# Fitting nanobody loops to a strand surface on a Phytophthora protein

A surface of strands and loops that mixes hydrophobic and charged side chains poses a chemical problem: a binder has to cover the greasy groups without leaving the polar ones cut off from both water and a partner. The site here was such a surface, on a putative alpha-glucosidase from Phytophthora, and the binder was a nanobody. All structures and binding effects described here are model predictions, not experimental findings.

Target sequence, possibly a single domain of the protein: MPVHMRGGTILAMHQPALTTTSARLTPFDILVALSYTGDASGELFLDDGETINPNATIVSFTASVGMFKCTAVQNHYVDAHTSLVNKVIVLGVTSSPSRVSLGFISNYDSDTQRLEIDLTSANQTIDTDFSIIWE

Starting nanobody: EVQLVESGGGLVQPGGSLRLSCAASGRTFSRLVMGWFRQAPGQEREFVALILSKTGSTDYSDSAKGRFTISRDNAKNTVYLQMNSLKPEDTGVYFCAATDDFGLEFDYWGQGTQVTVSS

A model of the two together, with the target as the first chain:
């Protein structure tokens, strides 16, 4: 089944989880689909599920050629601190990078132009500012 | 080891422009992520701009975006910060910084150059 993502978008998704009580604790995978010009953006809105919630966390994502940035624009949802980032996956990477930030383990597939960057060792929370650079 | 030397600071009127330069010496300029930071008296050093080594992609703080432009000249081992539409709140010591660790911790710092924006 083909999955299509518009160029220039960034989505954060919980990993699939079992139906157990721990399902709400799964880390995020962040999928970055670079546009033809090498840019992407997106947002993640986290709250307790209420219709109007001044206690929300809003995270902004931006990307360009060789760079991904996560910024907590508003950080009022306390439970966001427990949400980790598992991977950042970048689509539209036209050449294999020789270096990635912090020496993160990465895997590049030239056939699909997909770069996966593994953040599990960093214990990176989704509600904290961070950047990833690759070249 | 990398050494960084800033220049181009000075006194300027609000709305004016300055161009800062940072000359880098050492063996690895082409691998370095270069950046500019600034520090007002009594405040912590804050990020202004960075530029990647290979792609030349740039990032800016919210206060710099639209007014400041970072660029690099690899033939001269120099990074620049063009500052336009300067405001009094831009006053501070501007530091050139570099890392080969891709922006997580800047390891190399210049001595700083003073920028003062006042009438």
């Amino acid at each position: 089944m083909p999955v299509h993502m518009r160029g220039g978008t960034i989505l954060a998704m919980h990993q699939p989880a079992l139906t157990t009580t721990s399902a709400r604790l799964t880390p995020f995978d962040i999928l970055v689909a670079l546009s033809y010009t090498g840019d992407a953006s997106g947002e993640l809105f986290l709250d307790d599920g209420e219709t109007i919630n001044p206690n929300a966390t809003i995270v902004s994502f931006t990307a360009s050629v060789g760079m991904f940035k996560c910024t907590a624009v508003q950080n009022h949802y306390v439970d966001a601190h427990t949400s980790l980032v598992n991977k950042v996956i970048v689509l539209g990477v036209t050449s294999s990078p020789s270096r990635v930030s912090l020496g993160f383990i990465s895997n590049y597939d030239s056939d699909t132009q997909r770069l996966e960057i593994d953040l599990t060792s960093a214990n990176q929370t989704i509600d904290t500012d961070f950047s990833i650079i690759w070249e | 080891e990398v050494q960084l030397v800033e220049s181009g600071g000075g006194l300027v009127q609000p709305g004016g422009s300055l161009r800062l330069s940072c000359a880098a010496s050492g063996r690895t300029f082409s691998r370095l992520v270069m950046g500019w930071f600034r520090q007002a008296p009594g405040q912590e050093r804050e990020f202004v701009a960075l530029i990647l080594s290979k792609t030349g992609s740039t990032d800016y703080s919210d206060s710099a975006k639209g007014r400041f432009t970072i660029s690099r000249d690899n033939a001269k081992n120099t990074v620049y910060l063009q500052m336009n539409s300067l405001k009094p709140e831009d006053t501070g010591v501007y530091f050139c910084a570099a890392t080969d660790d891709f922006g997580l911790e800047f390891d190399y710092w210049g001595q700083g150059t003073q920028v003062t924006v006042s009438s």

Numbering runs sequentially along each chain and follows no antibody scheme. Every mutation was made in the binder, and each step was compared with the reference, the best design up to that point.

## The binder's CDR2 and CDR3 loops

In step 1, p.Ser57Asn in CDR2 and p.Phe102Leu in CDR3 likely made the nanobody a looser binder than the starting reference. A small hydroxyl became a longer amide, and an aromatic ring became a branched aliphatic group. Neither design could be placed reliably on the target, so no contacts explained the loss.

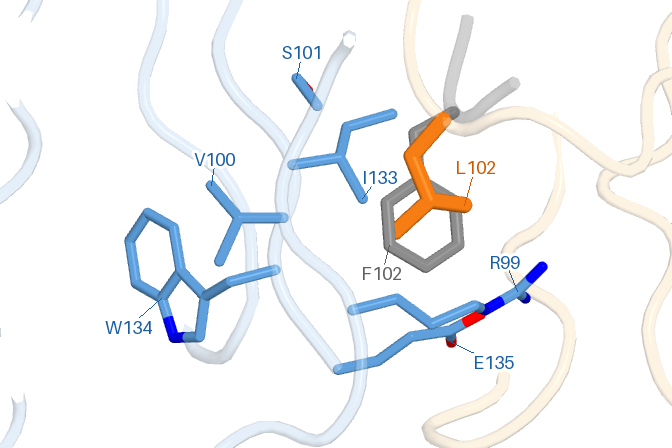
The p.Phe102Leu mutation, with the old side chain gray, the new one orange and target residues, including Arg99, Ile133 and Glu135, blue. In every panel, a dashed line is a polar contact in that particular model; the discussion ignores those that don't recur across predictions.

Step 2, p.Ser57Ile with p.Phe102Leu, was worth a look because it impaired predicted binding. Position 57 was now hydrophobic rather than polar, and the binding geometry stayed uncertain. Since both pairs removed Ser57 and introduced Leu102, they could not separate the two effects.

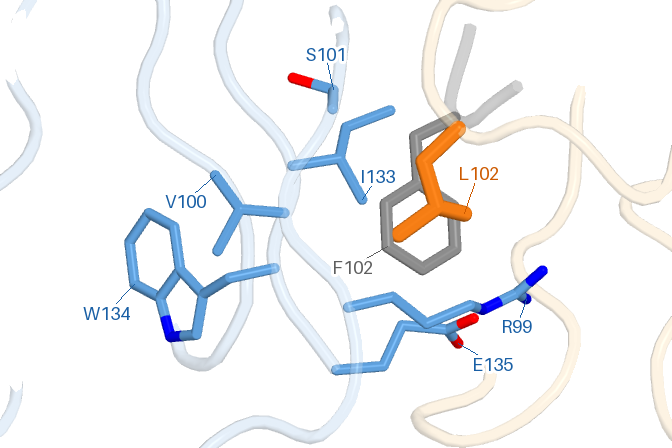
The p.Phe102Leu mutation beside target Val100, Ser101 and Ile133.

With p.Asp59Phe and p.Gly103Met in step 3, the binder was predicted to grip the target worse. CDR2 lost a negative charge, CDR3 lost a flexible glycine, and both gained hydrophobic bulk. Without a dependable pose, any of these changes could have been responsible.

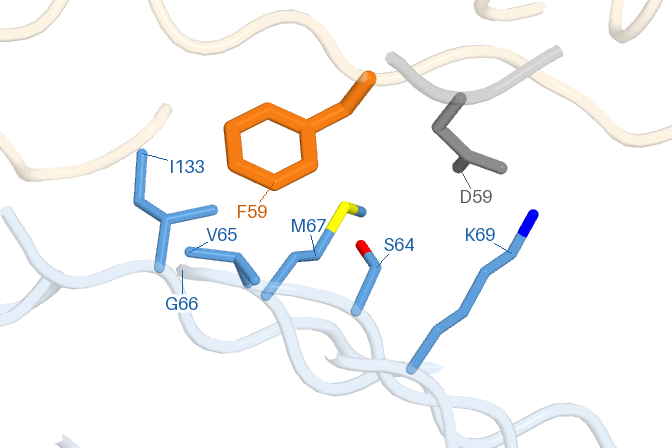
The p.Asp59Phe mutation with target Val65, Met67 and Lys69.

For p.Lys54Leu in step 4, the model returned impaired binding. This CDR2 mutation replaced a long, positively charged side chain with a shorter nonpolar one. The complex remained too uncertain to show what either touched.

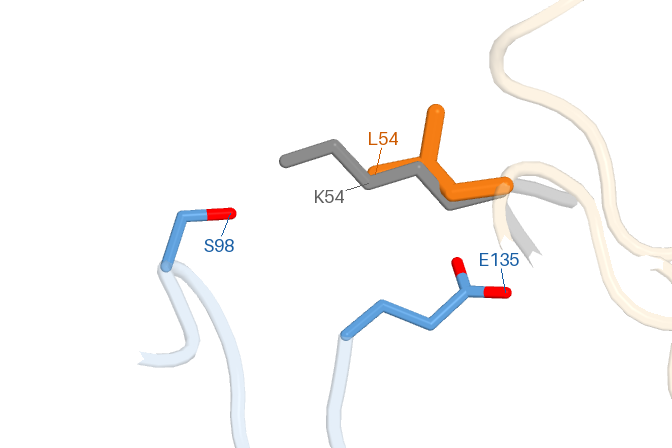
The p.Lys54Leu mutation with target Ser98 and Glu135.

Step 5 tried p.Lys54Arg, and binding dropped, according to the model. Arginine kept the charge but spread it over a broad, flat guanidinium group. No trustworthy contacts emerged, although the result suggested that positive charge alone did not account for the preference for lysine.

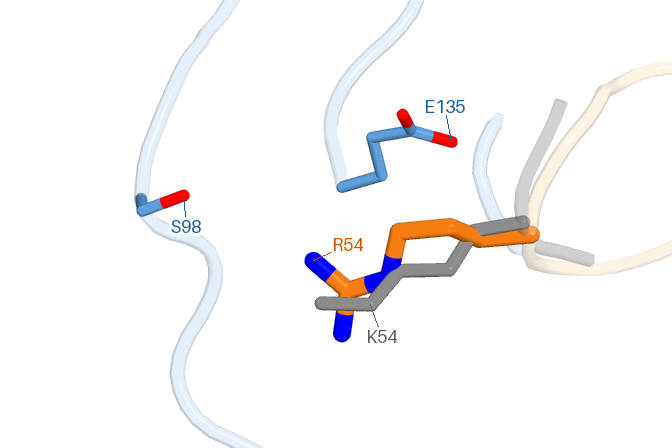
The p.Lys54Arg mutation with target Ser98 and Glu135.

## The middle of CDR3

In step 6, p.Asp101Ser and p.Phe102Tyr likely loosened binding relative to the reference, still the starting design. The loop gave up a carboxylate, and its ring gained a hydroxyl. The model settled on no clear arrangement, leaving the cause open.

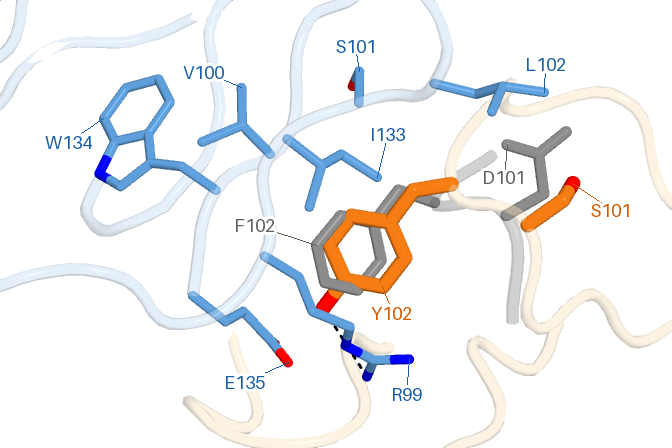
The p.Asp101Ser and p.Phe102Tyr mutations with target Arg99, Ser101 and Ile133.

Step 7 combined p.Phe102Tyr with p.Leu104Tyr and was notable for impairing computed binding. Tyrosines are common in antibody interfaces, but their rings need room and their hydroxyls need partners or water. With no secure pose, it was unclear whether either need went unmet.

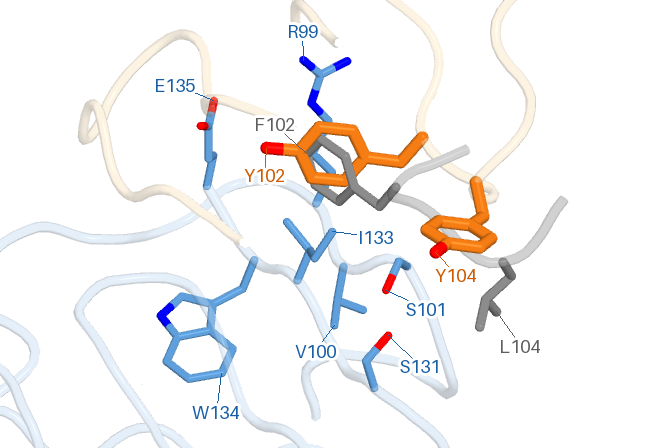
The p.Phe102Tyr and p.Leu104Tyr mutations with target Arg99, Ser131 and Ile133.

With p.Phe102Trp and p.Gly103Ser in step 8, the modelled grip weakened. The ring grew larger while the neighbouring backbone lost some freedom, and again no reliable complex appeared. Enlarging the ring at 102 had not helped in any pairing, though a second mutation always clouded the comparison.

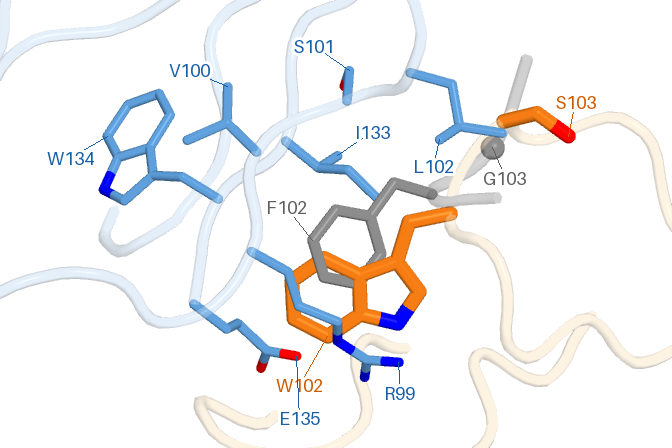
The p.Phe102Trp and p.Gly103Ser mutations with target Arg99, Ser101 and Trp134.

The model's output for step 9, p.Asp100Asn with p.Leu104Phe, was impaired binding. One mutation removed a charge with little change in shape, and the other introduced a rigid ring. The binder's placement was too doubtful to implicate either.

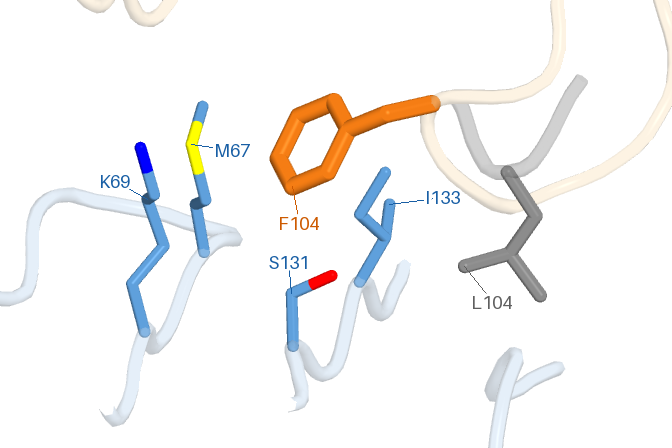
The p.Leu104Phe mutation, with the old binder laid onto the new pose, near target Met67, Lys69 and Ile133.

## Hydrophobic positions in CDR2 and CDR3

Step 10 tried p.Leu52Ile and p.Ser53Thr in CDR2, and predicted binding fell. Both mutations preserved chemical character but added a branch next to the backbone, which can restrict a loop's shape. No credible pose was available to test that explanation.

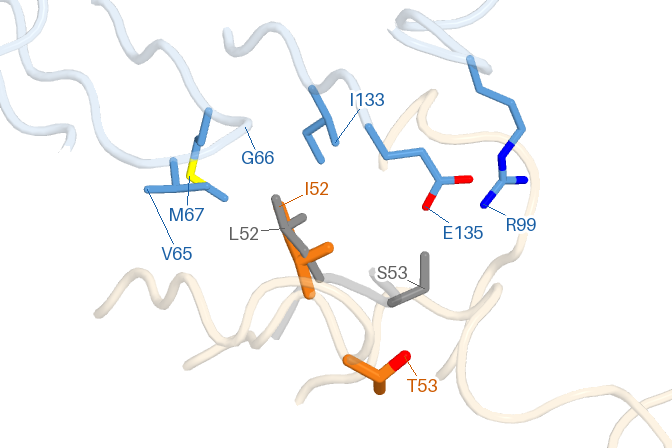
The p.Leu52Ile and p.Ser53Thr mutations with target Gly66, Met67, Ile133 and Glu135.

In step 11, p.Leu104Val likely made the nanobody a looser binder. Valine kept this CDR3 position hydrophobic but was shorter and branched earlier. Contacts remained unresolved, but the isolated mutation suggested that leucine's reach or shape mattered. The starting design stayed the reference.

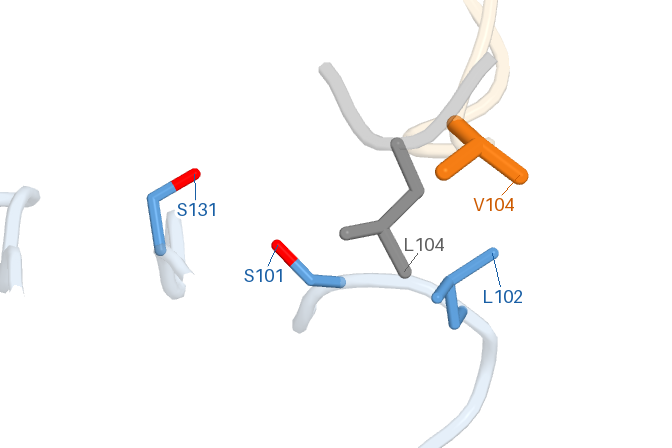
The p.Leu104Val mutation with target Ser101, Leu102 and Ser131.

Step 12, p.Phe102Leu alone, deserved a look because it greatly improved predicted binding. Where the Phe102 design had lacked a reliable pose, binder Leu102 now nestled against target Arg99, Val100, Ser101, Ile133 and Glu135. The smaller, nonplanar side chain plausibly fitted better among these hydrophobic groups and the carbon stems of the charged residues. This design became the reference.

The result also clarified steps 1 and 2. They had contained the same leucine, so replacing binder Ser57 with asparagine or isoleucine had more than cancelled its predicted benefit.

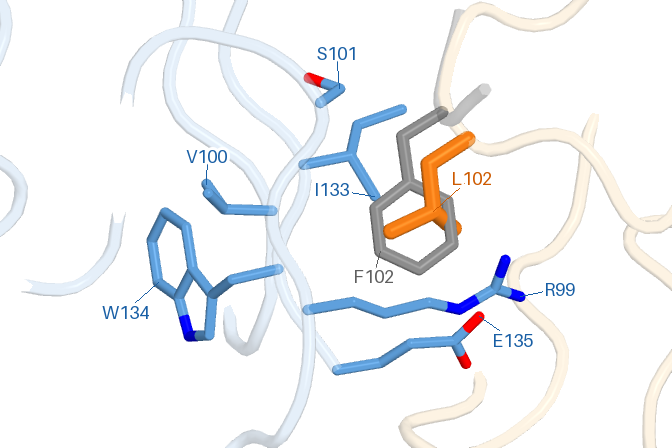
The p.Phe102Leu mutation with target Arg99, Val100, Ser101, Ile133 and Glu135.

## The CDR2 contact patch and the interface margins

With p.Thr55Ser and p.Gly103Asn in step 13, the binder was expected to grip the target better. In CDR2, Ser55 rested against target Val65 and hydrogen-bonded to its backbone, just as threonine had. In CDR3, Asn103 only grazed target Ser101, like the glycine before it. The unchanged contacts did not explain the gain, and neither mutation could take the credit alone. Both joined Leu102 in the reference.

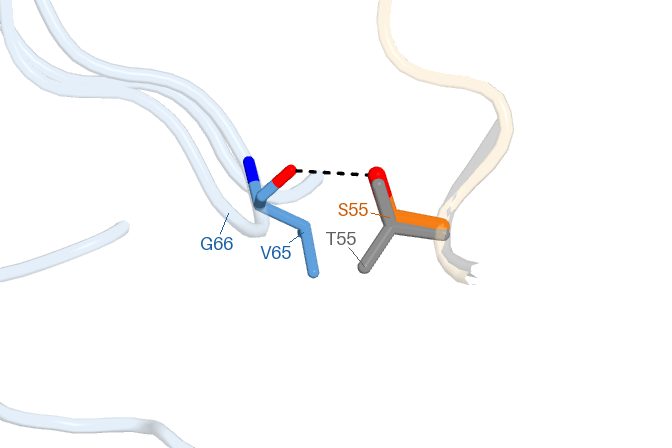
The p.Thr55Ser mutation with target Val65 and Gly66.

For p.Asp59Asn in step 14, the model reported severely impaired binding. Binder Asp59 in CDR2 had lain against target Met67 and Lys69, forming a salt bridge with the lysine. Asn59 still touched Met67 but offered Lys69 only a hydrogen bond. Because aspartate and asparagine are nearly the same size, the lost charge pairing was the probable cause. The loss in step 3, which also removed this carboxylate, was consistent with that reading. The reference kept Asp59.

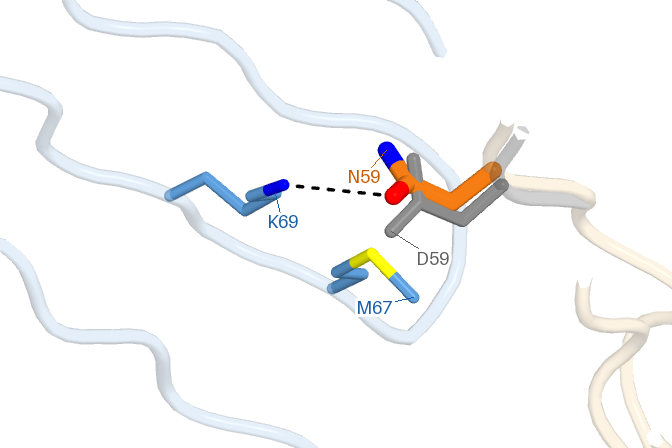
The p.Asp59Asn mutation with target Met67 and Lys69.

Step 15 tried p.Val33Ile in CDR1 and p.Phe106Tyr in CDR3, and binding rose, according to the model. Neither position touched the target consistently before or after, so direct contacts offered no explanation. The added carbon or hydroxyl may have helped support the binding loops, but the two were not tested separately. Both mutations were carried forward.

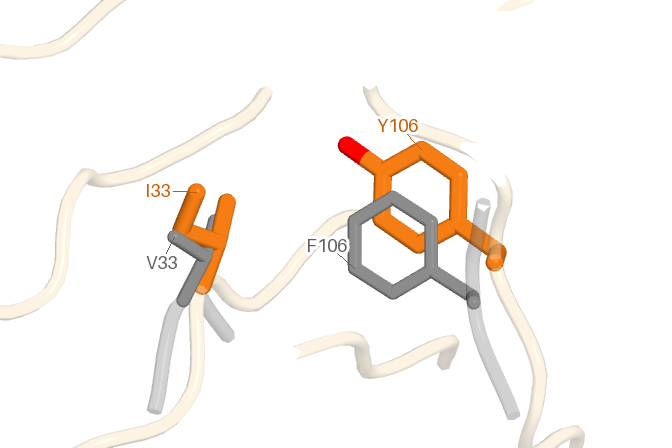
The p.Val33Ile and p.Phe106Tyr mutations, with no target residue near enough to be drawn.

## The whole interface

The best design came from step 15 and carried p.Val33Ile, p.Thr55Ser, p.Phe102Leu, p.Gly103Asn and p.Phe106Tyr. It was predicted to bind far better than the starting nanobody, through a confidently modelled interface.

Final nanobody: EVQLVESGGGLVQPGGSLRLSCAASGRTFSRLIMGWFRQAPGQEREFVALILSKSGSTDYSDSAKGRFTISRDNAKNTVYLQMNSLKPEDTGVYFCAATDDLNLEYDYWGQGTQVTVSS

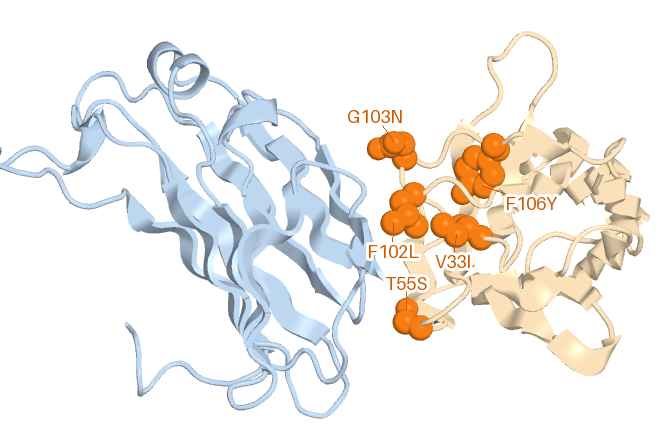
The final complex, with the target pale blue, the binder pale orange and side chains that differ from the start as orange spheres.

The predictions favored a hydrophobic core of binder leucines around target Ile133. Leu102, the only mutation to give a large gain alone, also covered target Arg99, Val100, Ser101 and Glu135. Binder Leu104 leaned on Ile133, while Leu52 spanned it and target Gly66 and Met67.

Around that core, they favored a negative charge at binder position 59, opposite target Lys69, and small hydroxyl side chains in CDR2. Binder Ser55 and Ser57 hydrogen-bonded to the backbone of target Val65, which may explain why larger residues at 57 fared poorly. Binder Ser53 hydrogen-bonded to target Glu135, Lys54 lay against the same glutamate, and the backbone of binder Asp100 hydrogen-bonded to target Arg99.

The predictions argued against neutralizing binder Asp59, replacing Ser57 or Lys54, and shortening Leu104. They preferred leucine to phenylalanine at 102, while other aromatic residues at 102 and 104 were disfavored only in paired mutations. Overall, they favored medium-sized aliphatic side chains at the centre, bordered by short hydrogen-bonding groups and a salt bridge.